The target was a bacterial polymerase beta nucleotidyltransferase domain-containing protein: MSEFLSTLPEEFQKDIYSAIEILKNAGCKEIFIFGSLVTGTYREDSDIDIAIKGCLPENYFALLGKLMTTLSRPVDLINLDREDPFSQYLEKEGDLYRVS

The starting design was a 69-residue minibinder: SKAEKFIRLLEVPRGMRLTEKMLEDLRIATDLILNNPPLTEDERRILRERFQEAKVVAEAHIEEDRRNQ

Predicted complex (target, then binder):
Amino acid sequence: MSEFLSTLPEEFQKDIYSAIEILKNAGCKEIFIFGSLVTGTYREDSDIDIAIKGCLPENYFALLGKLMTTLSRPVDLINLDREDPFSQYLEKEGDLYRVS
Amino acid sequence: SKAEKFIRLLEVPRGMRLTEKMLEDLRIATDLILNNPPLTEDERRILRERFQEAKVVAEAHIEEDRRNQ
């Protein structure tokens, strides 16, 4: 278990571990969280912001649908391999925390 | 809400080239959201509009790819 993850409320931890299982089972190589969970500005109703690498881009919407129906809260899923402007920003200046 | 988050994520396909599989997965995910939580009339309308916009772009790309084979 990541030391950082153990500092989060248990309901966030459960959702993050569920997301890791789903994404690893789909073959994603690297899984990160970012946003309020990493900066410490989250609230009880915060989304889970996830970034991934090494996943087949064709699986994006299948993964998003599974995450949205499995996790207890809204999910944002960013594929860093797209290298669109937001993904580039996250990699260079974002607070990415690797969880798997 | 999950509906609001999903609607925003449908804007992500701009610049994303969808395959036939991705378009079908998007349709399935859209149907899951439409059928699971209660939606306002505005949320339902917006979700359908965003899916249709993504579908039009995806179908154009899919046809272009077919010609280039």

The site comprised a helical stretch of the target from P57 to T69, including the nonpolar F61, L64 and M68, together with the following loop and strand (L71 to D76) and nearby D47 and R82. The binder faced it with its first two helices and their connecting loop. All structures and outcomes were computed, and none was measured. Each mutant was compared with the baseline, the best design up to that point.

The first mutant combined L9E, M16E and M22S. In the starting design, binder L9 (helix 1) lay against target L64, M16 (loop) against target F61 and R82, and M22 (helix 2) against target E58 and F61. Predicted binding was greatly diminished, and no reliable complex was obtained. Replacing three nonpolar side chains with polar ones probably weakened hydrophobic packing, although their separate effects could not be resolved.

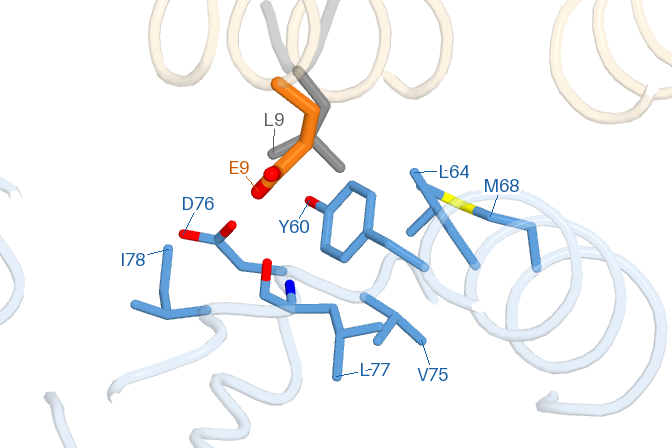
L9E overlaid on the baseline pose near target L64, M68 and V75, with the old side chain gray, the new one orange and target residues blue. In every panel, a dashed line is a polar contact in that particular model; the text goes by what most predictions agree on, which may be fewer bonds.

D25H replaced a helix 2 aspartate that rested against target F61 and A62. Put simply, the binder was predicted to stick far less tightly. It could not be placed with confidence, possibly because the imidazole ring needed more room than the target helix allowed.

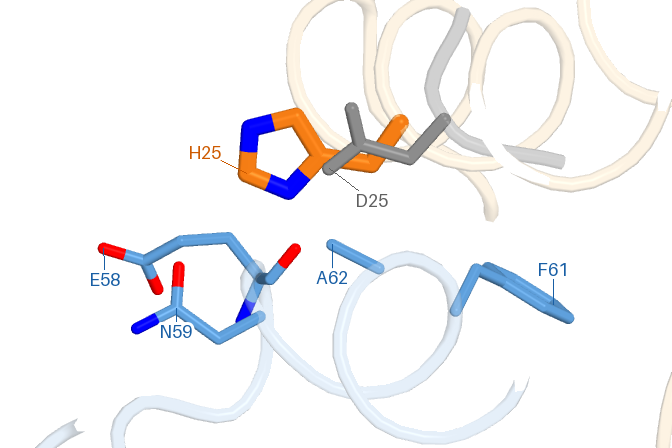
D25H beside target E58, N59, F61 and A62.

V12K altered a helix 1 valine with no consistent target contact. Predicted affinity was essentially unaltered, and the baseline was kept. The lysine also found no lasting partner, although binder M16 gained a contact with target Y60. Position 12 appeared to lie outside the interface, where a charge could remain solvated.

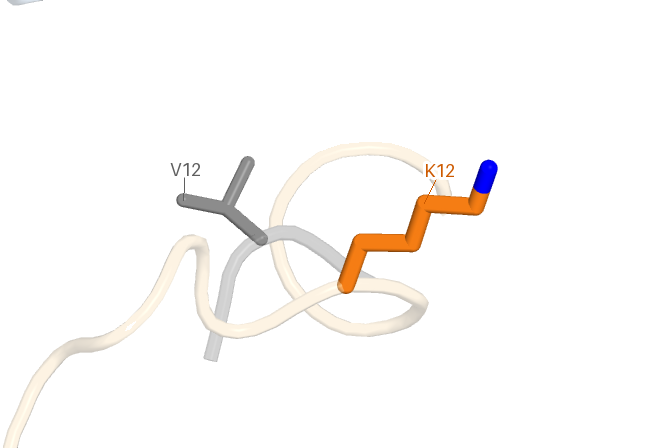
V12K, with the baseline overlaid on the mutant pose and no target residue close enough to draw.

D25M was examined next, exchanging the aspartate beside target F61 and A62 for a flexible, nonpolar side chain. Modelled binding was sharply diminished, with no dependable pose. Hydrophobicity alone evidently did not suit this position, and the length of methionine may have been the obstacle.

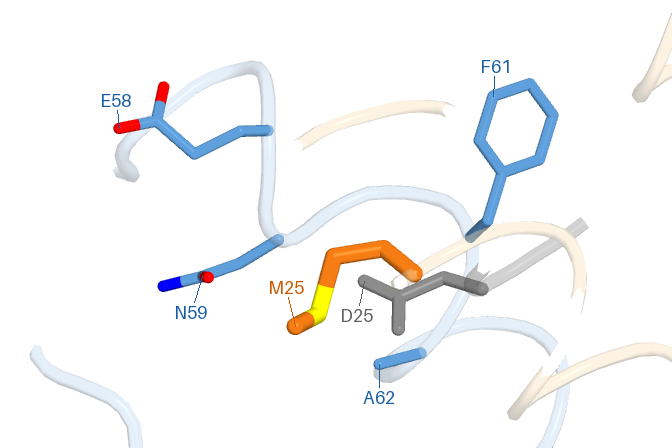
D25M beside target E58, N59, F61 and A62.

P13T, M22K and D25Y were made together. Binder P13, in helix 1, only grazed target F61, while M22 contacted target E58 and F61, and D25 contacted F61 and A62. This mutant was expected to hold the target much less tightly and gave no credible complex. A bulky tyrosine at position 25 fitted the crowding explanation, but either accompanying substitution could have contributed.

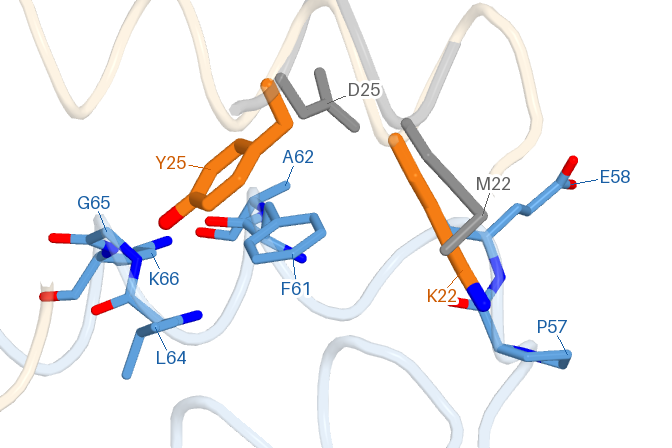
D25Y and M22K overlaid on the baseline pose near target E58, F61, A62 and G65.

M22E changed only the methionine lying against target E58 and F61. Predicted affinity was compromised. The glutamate still touched E58 but no longer reached F61, and binder M16 also lost its F61 contact. A carboxylate next to target E58 was probably repulsive and may have disturbed the neighboring packing.

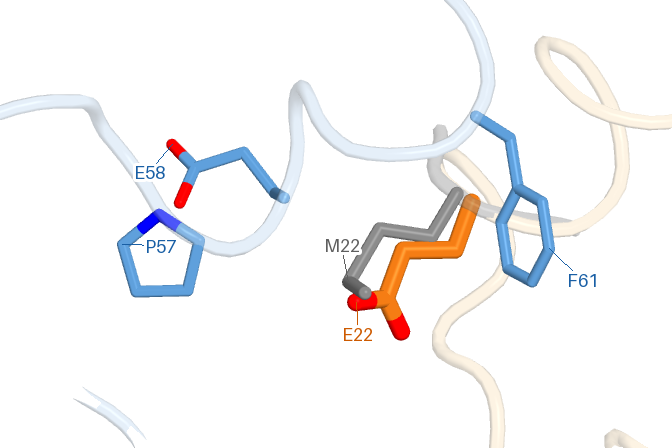
M22E near target P57, E58 and F61.

D25V placed a compact, branched side chain where the aspartate had met target F61 and A62. Computed binding was greatly diminished, and the binder had no well-defined placement. Because valine branches close to the backbone, the result suggested that width mattered here as well as length, though lost polarity could also have counted.

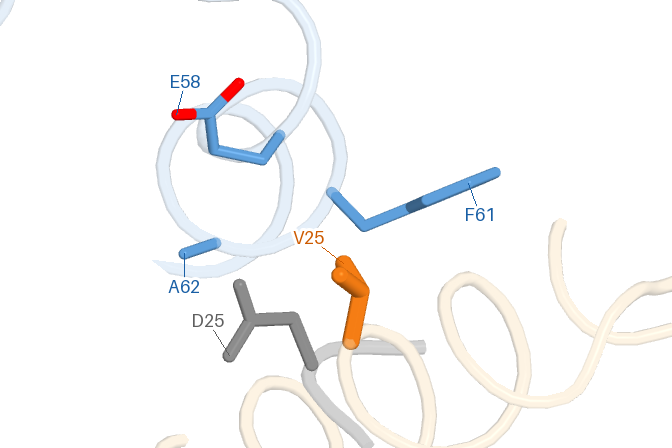
D25V beside target E58, F61 and A62.

L18N replaced the loop leucine that leaned on target F61. In short, the binder was predicted to adhere far more weakly, and no trustworthy pose emerged. Asparagine is close to leucine in size but polar, so the likely cause was the loss of a nonpolar partner for the phenyl ring.

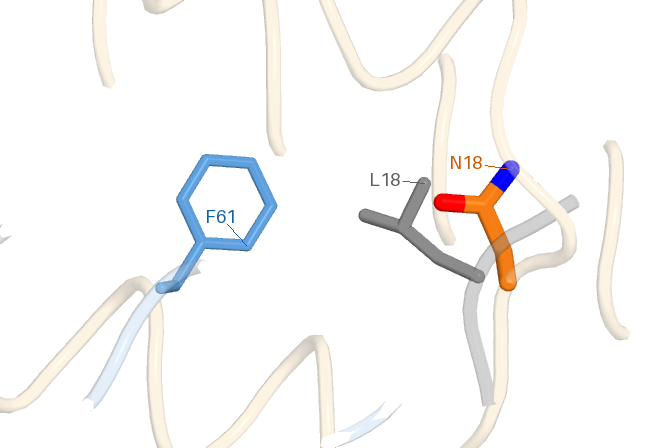
L18N next to target F61.

I33V shortened a helix 2 isoleucine in marginal contact with target M68. Computed affinity stayed about the same, and the substitution was not retained. Valine brushed M68 just as lightly, implying that the extra carbon had contributed little.

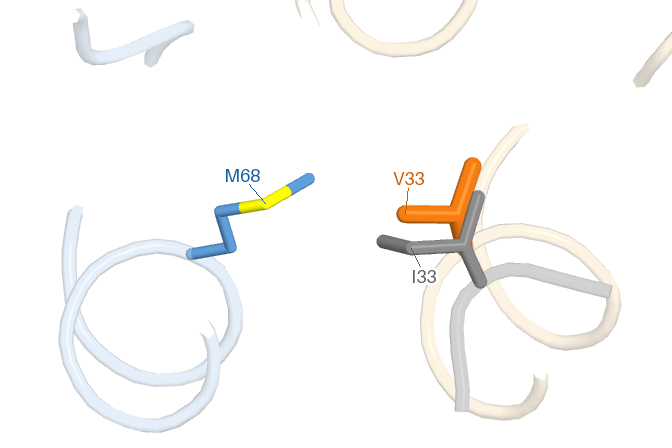
I33V next to target M68.

K2Q, L18S and T19W were examined together. Binder K2, in helix 1, hydrogen-bonded to the backbone of target M68 and L71 and lay along R73. In the binder loop, L18 contacted target F61 and T19 skimmed target E58. Predicted binding was severely diminished, leaving no reliable complex to inspect. A polar residue at position 18 echoed L18N and might have sufficed, but the other substitutions were never tested alone.

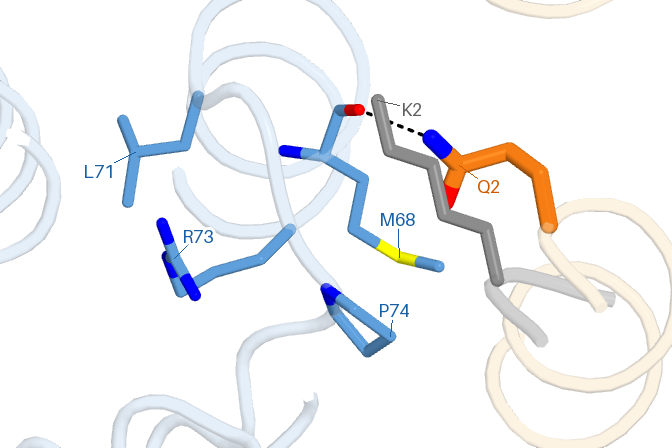
K2Q near target M68, L71, R73 and P74.

Another mutant carried V12A, K21G and N36L. Binder V12 had no stable contact. In helix 2, K21 lay against target E58 and hydrogen-bonded to N59, while N36 just reached target T69. The binder was modelled as sticking far less tightly and could not be positioned reliably. Glycine removed a positive charge near E58 and may have destabilized the helix, although its effect was not isolated.

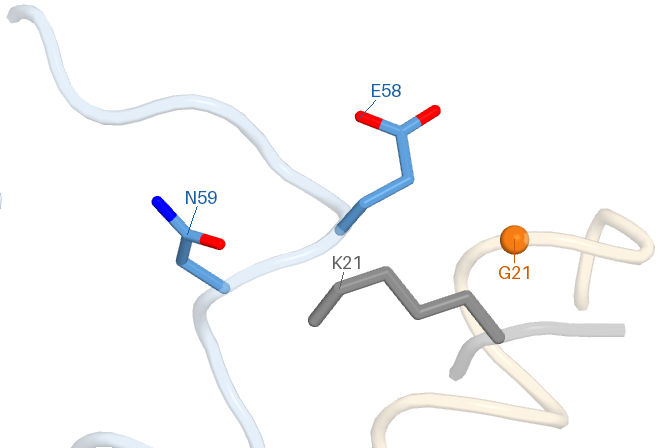
K21G near target E58 and N59.

L9V, D25S and P37L were combined. Binder L9 contacted target L64, D25 contacted target F61 and A62, and P37, in the loop after helix 2, had no regular partner. Predicted affinity was greatly improved, and this mutant became the baseline. V9 touched both F61 and L64, S25 hydrogen-bonded to the backbone of target E58, F61 and A62, and L37 reached target T69. Binder A29 also gained contact with F61, and L32 with target G65 and K66. In exchange, binder F6 left L64, M22 left F61, and K21 lost its hydrogen bond to N59. The small serine plausibly let helix 2 settle closer to the target, but the gain could not be assigned to any one substitution.

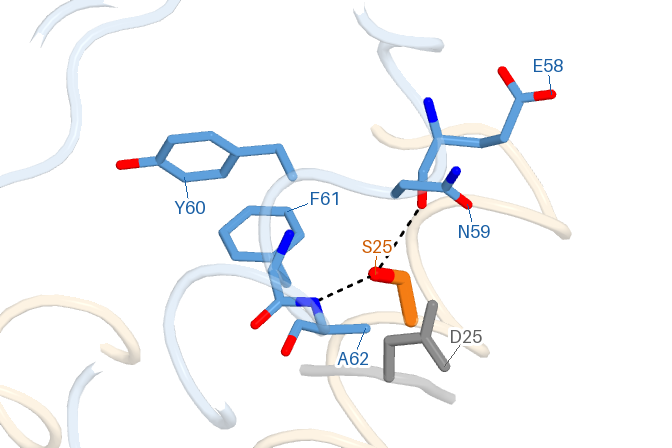
D25S beside target E58, N59, Y60, F61 and A62.

On the new baseline, L18F put an aromatic ring in place of the leucine adjoining target F61. Modelled binding was diminished. The phenylalanine kept the F61 contact, but binder L32 lost its contact with target G65. Taken with L18N, this suggested that position 18 needed the size and shape of leucine as well as its nonpolar character.

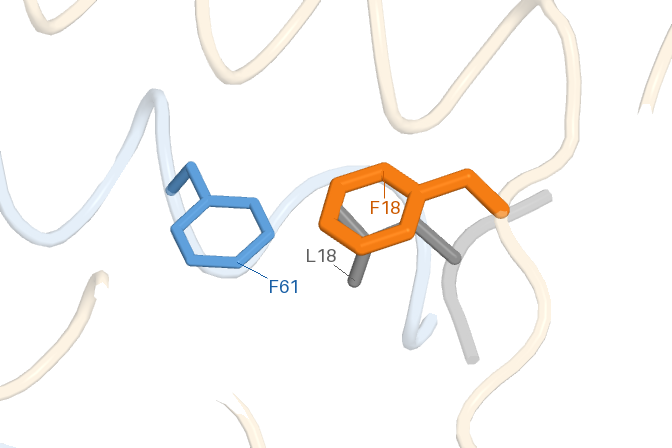
L18F next to target F61.

P13A replaced a helix 1 proline that made no persistent target contact in this baseline. Put simply, the binder was predicted to stick far more tightly, and P13A was carried into the baseline. The alanine settled against target F61, while binder L32 lost contact with target K66. Alanine favors helices and restores the backbone NH that proline lacks, so a more regular helix may have contributed alongside the new packing.

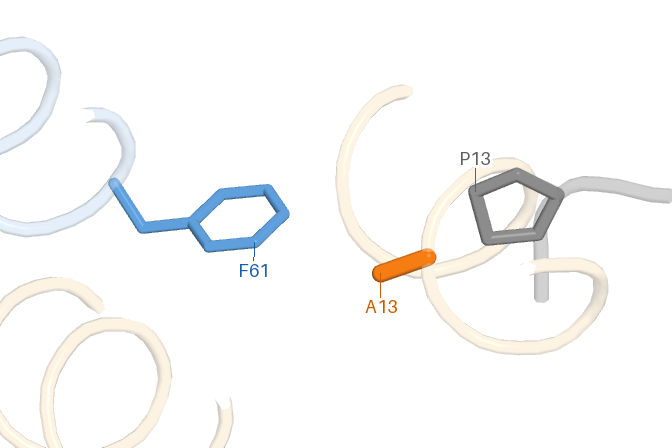
P13A next to target F61, with the preceding baseline overlaid on the mutant pose.

K5H, S25I and L37W were then introduced. Binder K5, in helix 1, formed salt bridges with target D47 and D76 and lay across M68, P74 and V75. Binder S25 hydrogen-bonded to the target helix backbone, and L37 touched target T69. Computed affinity was severely compromised, and no convincing pose was found. Histidine, being shorter and mostly neutral, was unlikely to sustain the salt bridges, and isoleucine replaced a hydroxyl with branched bulk. Their effects could not be separated from that of the tryptophan.

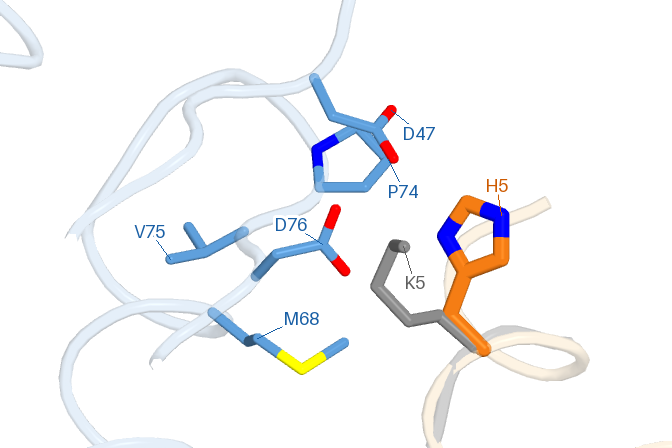
K5H overlaid on the baseline pose near target D47, M68, P74, V75 and D76.

M22A trimmed a methionine that by this point contacted only target E58. Predicted binding was essentially unaffected, and the baseline stood. Alanine made only glancing contact with target E58 and F61. A large side chain thus seemed dispensable, and the M22E penalty more likely reflected charge, although the two mutants came from different baselines.

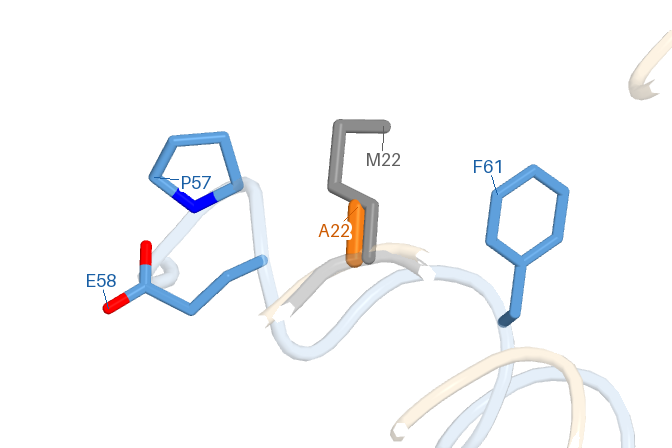
M22A near target P57, E58 and F61.

The best design overall carried L9V, P13A, D25S and P37L. Its interface was modelled with confidence, and its predicted binding was far better than that of the starting design.

Its sequence was: SKAEKFIRVLEVARGMRLTEKMLESLRIATDLILNNLPLTEDERRILRERFQEAKVVAEAHIEEDRRNQ

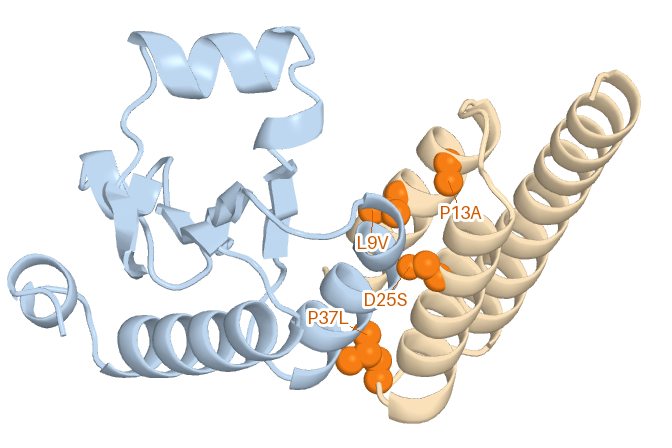
The final complex, with the target pale blue, the binder pale orange and side chains that differ from the start as orange spheres.

Overall, the predictions favored a binder that surrounded target F61 with nonpolar side chains, here V9, A13, M16, L18, L26 and A29. The clearest single-substitution evidence supported alanine over proline at position 13, and leucine over asparagine or phenylalanine at 18. At position 25, the favored designs had a small serine that hydrogen-bonded to the target backbone. They also kept lysine at 2, bonded to the backbone of target M68 and L71, and at 5, paired with target D47 and D76, while binder K21 lay beside target E58. The evidence for this serine and these lysines came only from contacts and combined mutants. Binder F6 and I33 covered target M68, L32 met G65, and N36 and L37 extended the interface to T69.

The predictions disfavored long, aromatic or branched side chains at binder position 25, polar or aromatic ones at 18, and a negative charge at 22 beside target E58. Lysine at 12, alanine at 22 and valine at 33 were tolerated but brought no clear predicted gain.